Scientist: The target is a bacterial UBC core domain-containing protein, with the sequence: MTPVIEKAIADIRSSFPECQVDAEPDGSSGAHVMVREMPLGPPYAQQTIWVGFQITFQYPYADVYPHFTCADLKRADGRALGEGLAPASHRGRPAMQISRRSNKLNPATDTAALKLLKVMQWLRTHP

The starting minibinder is: SNEEREKRRLERELMRLLDELERLVREYERRVKNMSEAQRKMVEIPLEFIKLVREIVREGKLNIKQLKQGIELVRKLIRKIKREIRAQ

Co-folded model of the target and the binder:
């Protein structure tokens, strides 16, 4: 992992102190990140989820995108999930892909922690 | 192998582009008087990135796809810094 990515992971731990954050090298100086016990709740059936993503060596010039979560993500009321959520695979496992590309990425301010906050806000408000 | 030759070629190209980017960032630094915080980041962030990517390339950690992506990215950064230099 590059030093800037190590800092990005530390920032995620600080921003999500209720979560378990695991990171491992991706083999190319980036990281695979797994955030467990992320609070979710209504309107989703799950009280907590995991969120997985990769921070590539091009960070901070590359968007942290996409994010992945539980394959069984569902609404408590049984209605279909909205656009931006689609079945996928993540690191060889079934997952739900959360497709929230950043428009006009700003490498000076758009951290992986801030991106995860934005993705979670979107997920909670667009079921 | 042909794949190893292509990888070495792309590594050399990426290193050349990183050298060009560094020269341009240093030129920007010389031209700007009384740098704002945003302008200081226009120098600091790319210089750290160049340092880190050089190390990654020297360690042979990037495959052909990642090398091509890195080359495209550095070309975009070169164009951006050239525009910033012209604006000074």

Colleague: All structures and effects here come from a model's prediction and appraisal of the complex, not from measurement.

Scientist: What does the binder mutation I45->V, in helix 2, do?

Colleague: Predicted affinity is lower, so the starting design remains the baseline. I45 rests against target Y61 and A108, and with valine the binder has no reliable placement. The missing carbon probably helps fill that hydrophobic contact.

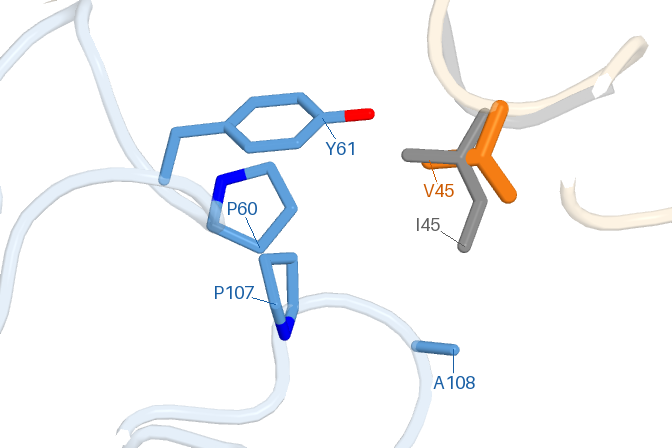
I45->V near target Y61 and A108, with the old side chain gray, the new one orange and target residues blue. Here and below, any dashes link polar atoms that lie close in one sampled model; the text goes by what most predictions agree on, which may be fewer bonds.

Scientist: And I56->W, further along that helix?

Colleague: It underperforms in silico. I56 lies against target S29 and F57, while the variant's pose is uncertain. The bulky indole may not fit there.

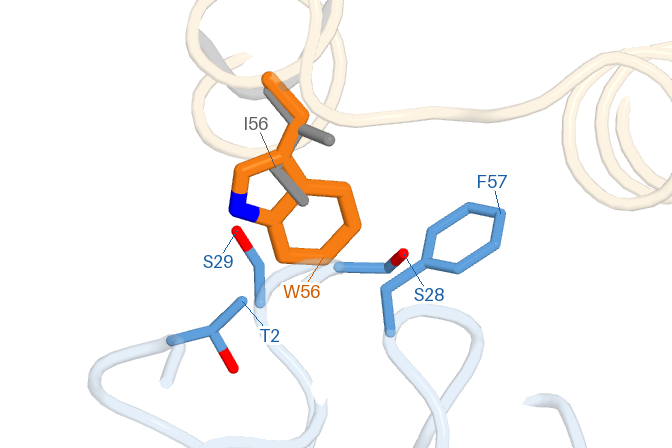
I56->W, laid onto the earlier design's pose, beside target S29 and F57.

Scientist: What about Q66->D, in helix 3?

Colleague: Predicted affinity is much higher, making this the baseline. Glutamine hydrogen-bonds to target S28; aspartate keeps that bond and also sits against target F57. A shorter, negatively charged acceptor seems to suit these loops.

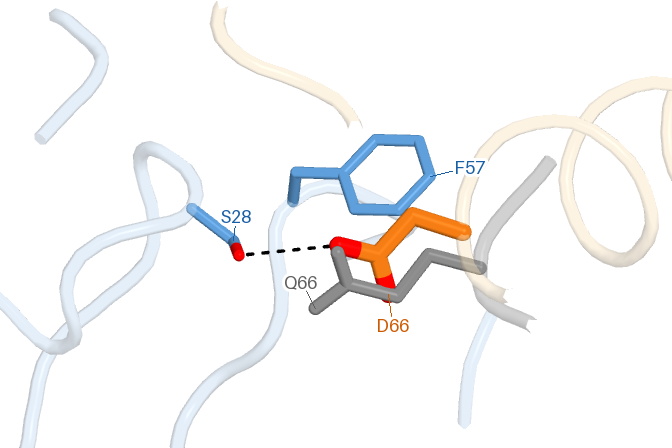
Q66->D with target S28 and F57.

Scientist: Next, L52->E in helix 2, with Q69->E and A87->K in helix 3?

Colleague: The trio outperforms the baseline in silico and is carried forward. E52 keeps leucine's contacts with target T2, P3 and V4 and adds a hydrogen bond to the V4 backbone, plausible for a carboxylate near a helix's start. E69 loses glutamine's backbone hydrogen bond with target Q58, and position 87 makes no lasting contact either way. No single mutation can be credited.

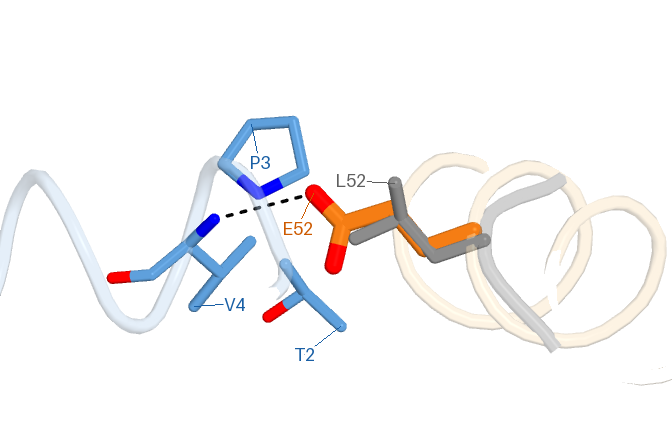
L52->E with target T2, P3 and V4.

Scientist: How do E48->V and E52->D, both in helix 2, fare?

Colleague: Predicted affinity is higher, and both join the baseline. Position 48 only grazes target V4, before and after. D52 keeps target T2 but gives up P3 and V4, including the hydrogen bond, so the contacts don't explain the gain.

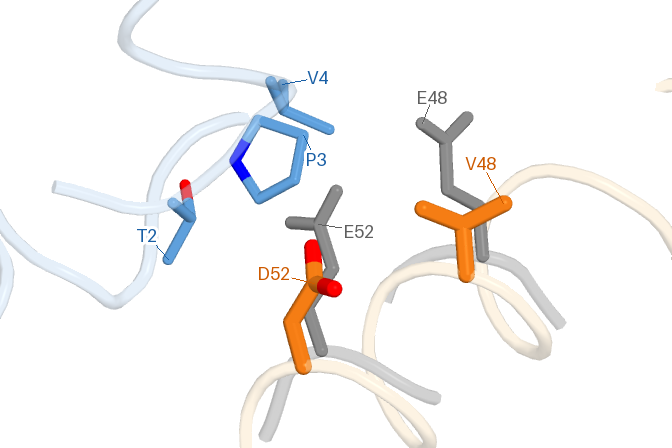
E52->D and E48->V near target T2, P3 and V4.

Scientist: What happens with V48->E, D52->L and D66->Q?

Colleague: They underperform badly in silico. E48 has no stable contact, L52 reaches target P3 as well as T2, and Q66 matches aspartate's contacts with target S28 and F57. With so little contact lost, charge or side-chain length may be what matters.

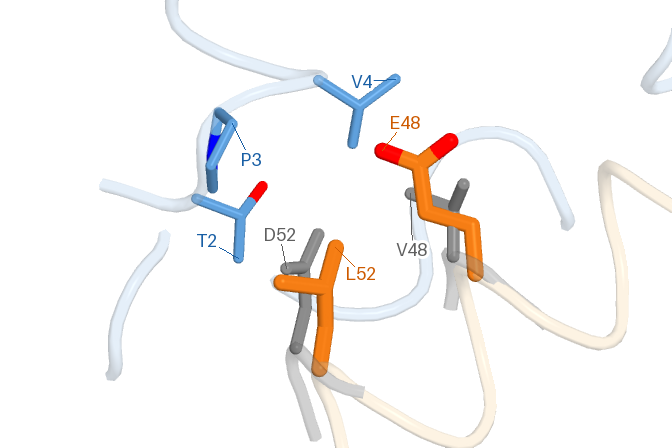
D52->L and V48->E near target T2, P3 and V4.

Scientist: And D52->L and D66->Q with E69->Q?

Colleague: Predicted affinity is much lower. Yet L52 adds target P3 and V4, Q66 retains target S28 and F57, and backbone hydrogen bonds return between Q69 and target Q58 and between binder K61 and target S28. More contacts need not help. Removing the negative charges may be the cost, though their effects aren't separated.

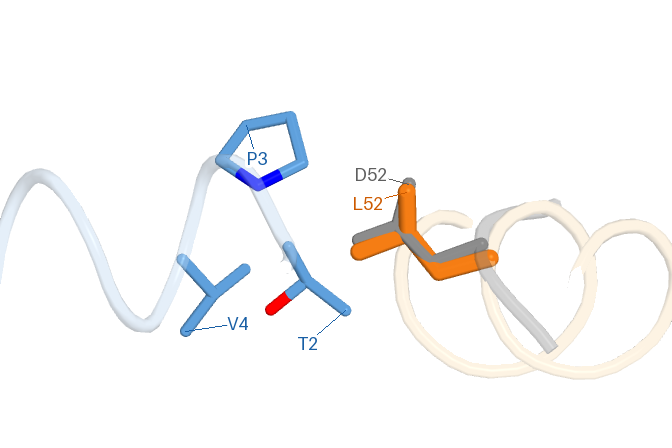
D52->L with target T2, P3 and V4.

Scientist: What does L62->M do, in the loop between helices 2 and 3?

Colleague: It lowers predicted affinity, so leucine stays. L62 touches target S28 and F57, whereas methionine keeps only F57. Leucine's shape may bridge the two target loops better.

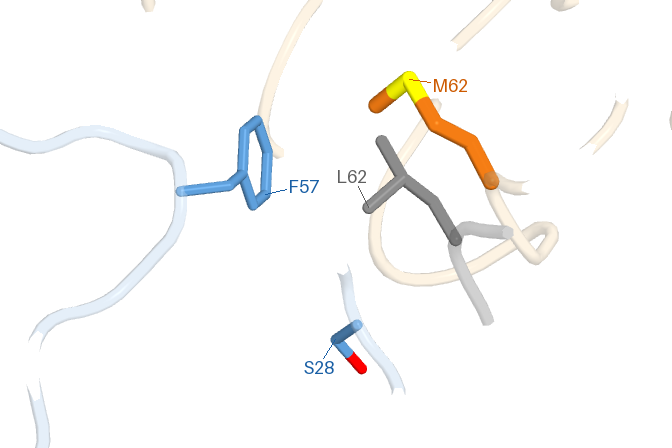
L62->M with target S28 and F57.

Scientist: How about V48->Y with G70->F, in helices 2 and 3?

Colleague: This round underperforms heavily in silico. V48 brushes target V4 and G70 brushes target F57 and Q58, but the variant cannot be placed with confidence. A ring replacing glycine could crowd the target loop, although the tyrosine may contribute.

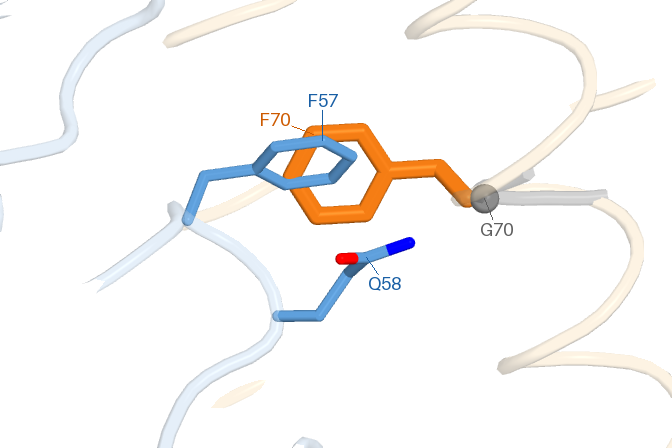
G70->F, laid onto the earlier design's pose, beside target F57 and Q58.

Scientist: Then K41->Y and I56->M in helix 2, plus L73->A in helix 3?

Colleague: Predicted affinity is far lower. In the baseline, K41 meets target A108, I56 meets target S29, and L73 covers target Q58 and Y61. The variant has no dependable pose. Alanine may leave a gap, but the blame can't be assigned.

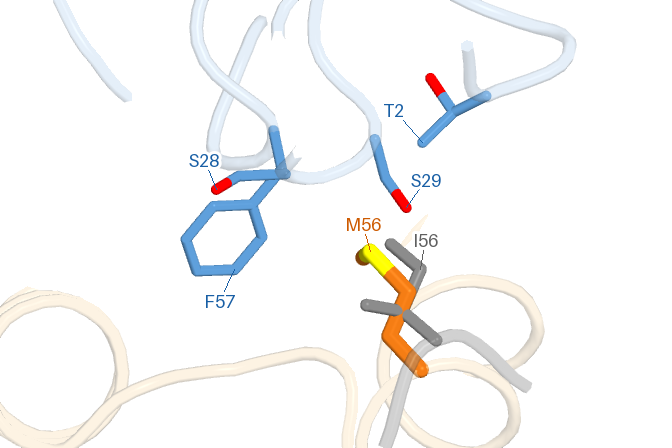
I56->M near target S28, S29 and F57.

Scientist: What of D66->R and L77->M, both in helix 3?

Colleague: The pair underperforms by a wide margin in silico. M77 contacts target Y61 as leucine does. Arginine stays against target F57 but loses the hydrogen bond to S28 and reverses the charge, making it the likelier cause.

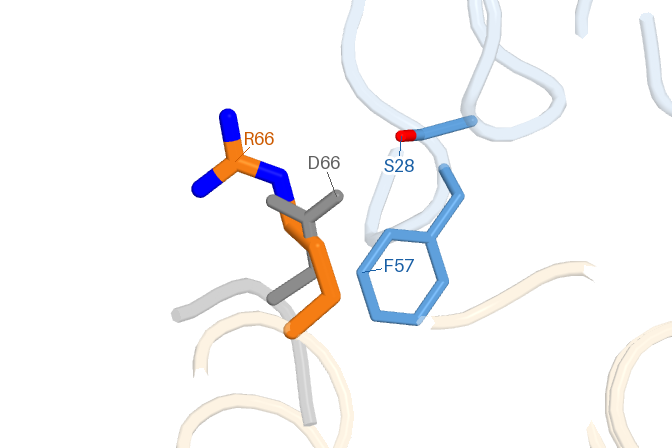
D66->R with target S28 and F57.

Scientist: And I56->T, with L62->V and N63->I in the loop?

Colleague: Much lower predicted affinity follows. I56 and L62 normally cover target S28, S29 and F57, with N63 just reaching S28, and the variant's placement is unreliable. Smaller side chains at 56 and 62 may leave that patch underfilled.

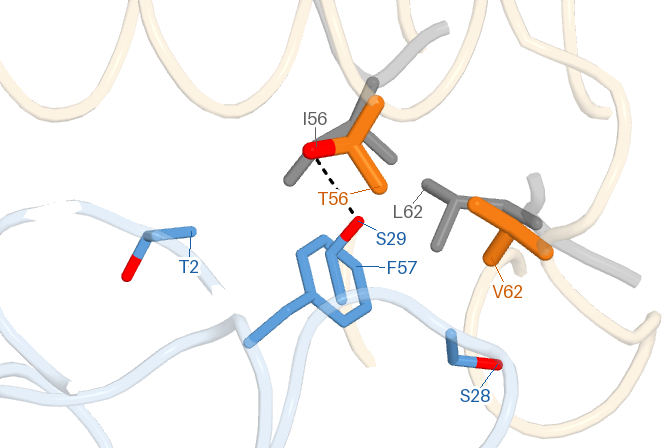
I56->T and L62->V near target S28, S29 and F57.

Scientist: What does V53->W, in helix 2, give?

Colleague: It strongly underperforms in silico. Valine hardly reaches target F57, while tryptophan hydrogen-bonds to that residue's backbone and presses against F57 and Q58. However, binder F49 loses target Q58 and binder D52 loses target T2, suggesting that the large ring displaces its neighbours.

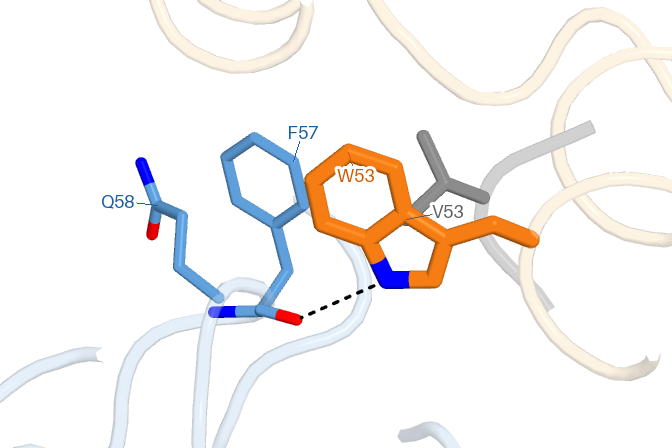
V53->W with target F57 and Q58.

Scientist: How about K61->H in the loop, with D66->F and G70->T?

Colleague: Predicted affinity is sharply lower. K61 skims target G27, S28 and S29, and histidine skims only S28. F66 and T70 both lie against target F57, but position 66 loses its hydrogen bond to target S28. Packing apparently doesn't replace that polar interaction, and threonine may also crowd the site.

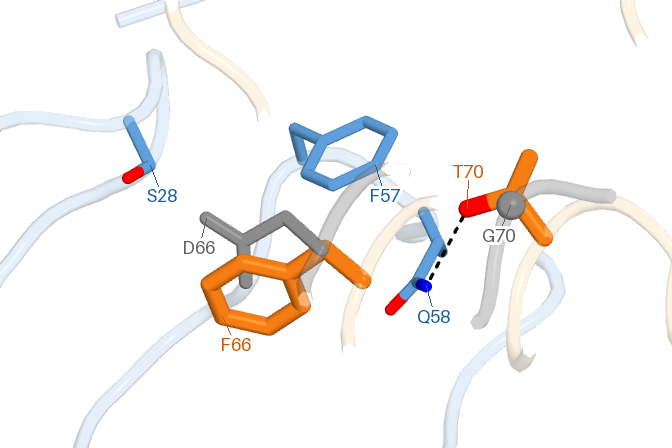
D66->F and G70->T with target S28, F57 and Q58.

Scientist: Next, F49->I in helix 2, with L62->V and L73->N?

Colleague: In silico, they underperform severely. Position 49 trades target Q58 for P60 while keeping Y61, and position 62 loses target S28. Where leucine packs, N73 hydrogen-bonds to target Q58 and the Y61 backbone, and it touches target A62. Binder L14 and V53 gain target F57, binder P46 gains target Y61, and D52 loses target T2. The interface seems to shift into a less favorable arrangement.

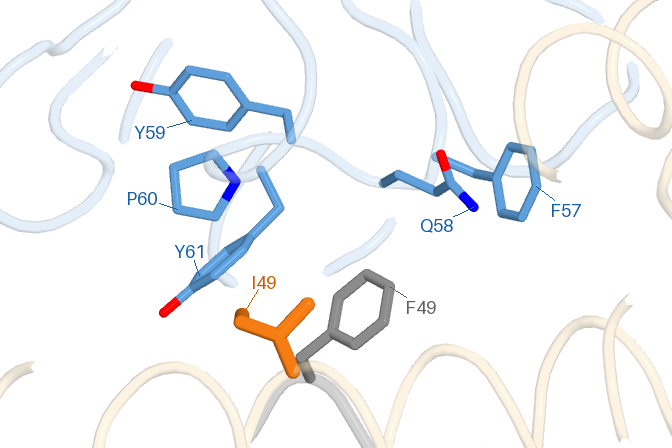
F49->I near target Q58, P60 and Y61.

Scientist: What about I45->V, L62->Y and E69->Q?

Colleague: Predicted affinity is far lower, and no trustworthy pose emerges. The mutations affect I45's contact with target Y61 and A108, L62's with target S28 and F57, and E69's light touch on target Q58. I45->V is unfavorable alone in the starting design, so it probably contributes.

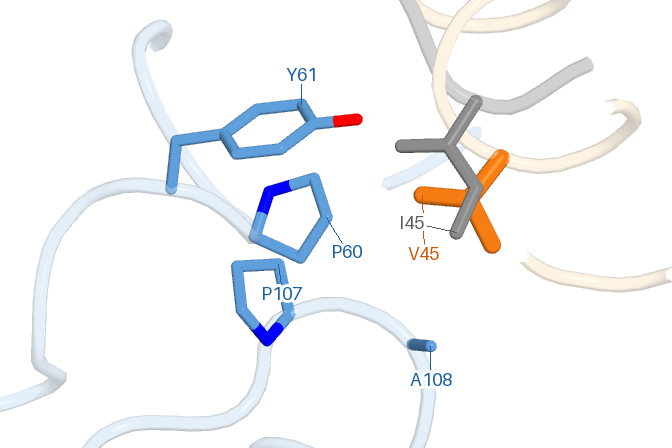
I45->V near target P60, Y61, P107 and A108.

Scientist: And I45->L with F49->Q?

Colleague: The variant greatly underperforms in silico, with its position on the target unresolved. Both original residues lean on target Y61, with I45 also on A108 and F49 on Q58. Reshaping one and making the other polar probably disrupts the hydrophobic cluster around that tyrosine.

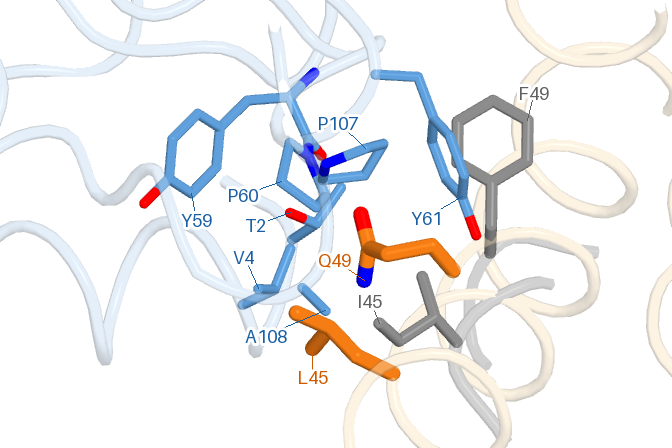
F49->Q and I45->L near target P60, Y61 and A108.

Scientist: What does G70->A do?

Colleague: Predicted affinity is lower, so glycine stays. G70 makes only glancing contact with target F57 and Q58, while alanine sits against F57. Even a methyl group may hinder the helix's close approach.

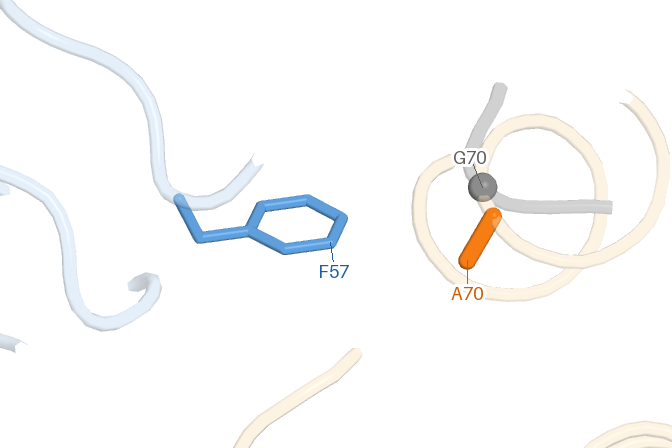
G70->A with target F57.

Scientist: Which design is best overall?

Colleague: The baseline from round five, carrying E48->V, L52->D, Q66->D, Q69->E and A87->K. Its interface is confidently modelled, and its predicted affinity is much higher than the starting design's. Its sequence is: SNEEREKRRLERELMRLLDELERLVREYERRVKNMSEAQRKMVEIPLVFIKDVREIVREGKLNIKDLKEGIELVRKLIRKIKREIRKQ

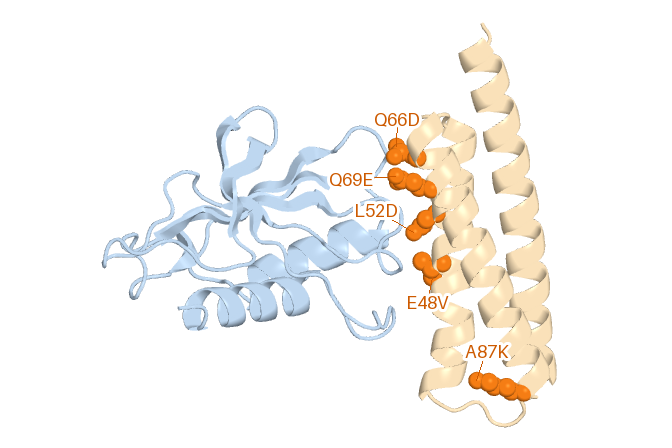
The final complex, with the target pale blue, the binder pale orange and side chains that differ from the start as orange spheres.

Scientist: So what does this target want from a binder?

Colleague: The predictions favor a hydrophobic cluster with short acidic residues nearby. Binder I45, F49, L73 and L77 gather around target Y61, with K41 against target A108, while I56 and L62 cover target S28, S29 and F57. Aspartate at 66, hydrogen-bonded to target S28, is the only gain shown in isolation. D52 beside target T2 is favored in combination, as are V48 and E69.

The predictions disfavor replacing D66, shortening I45, swapping L62 for methionine, putting tryptophan at 53 or 56, and adding a side chain at 70. They favor preserving the close fit against the target's loops over adding bulk for extra contacts.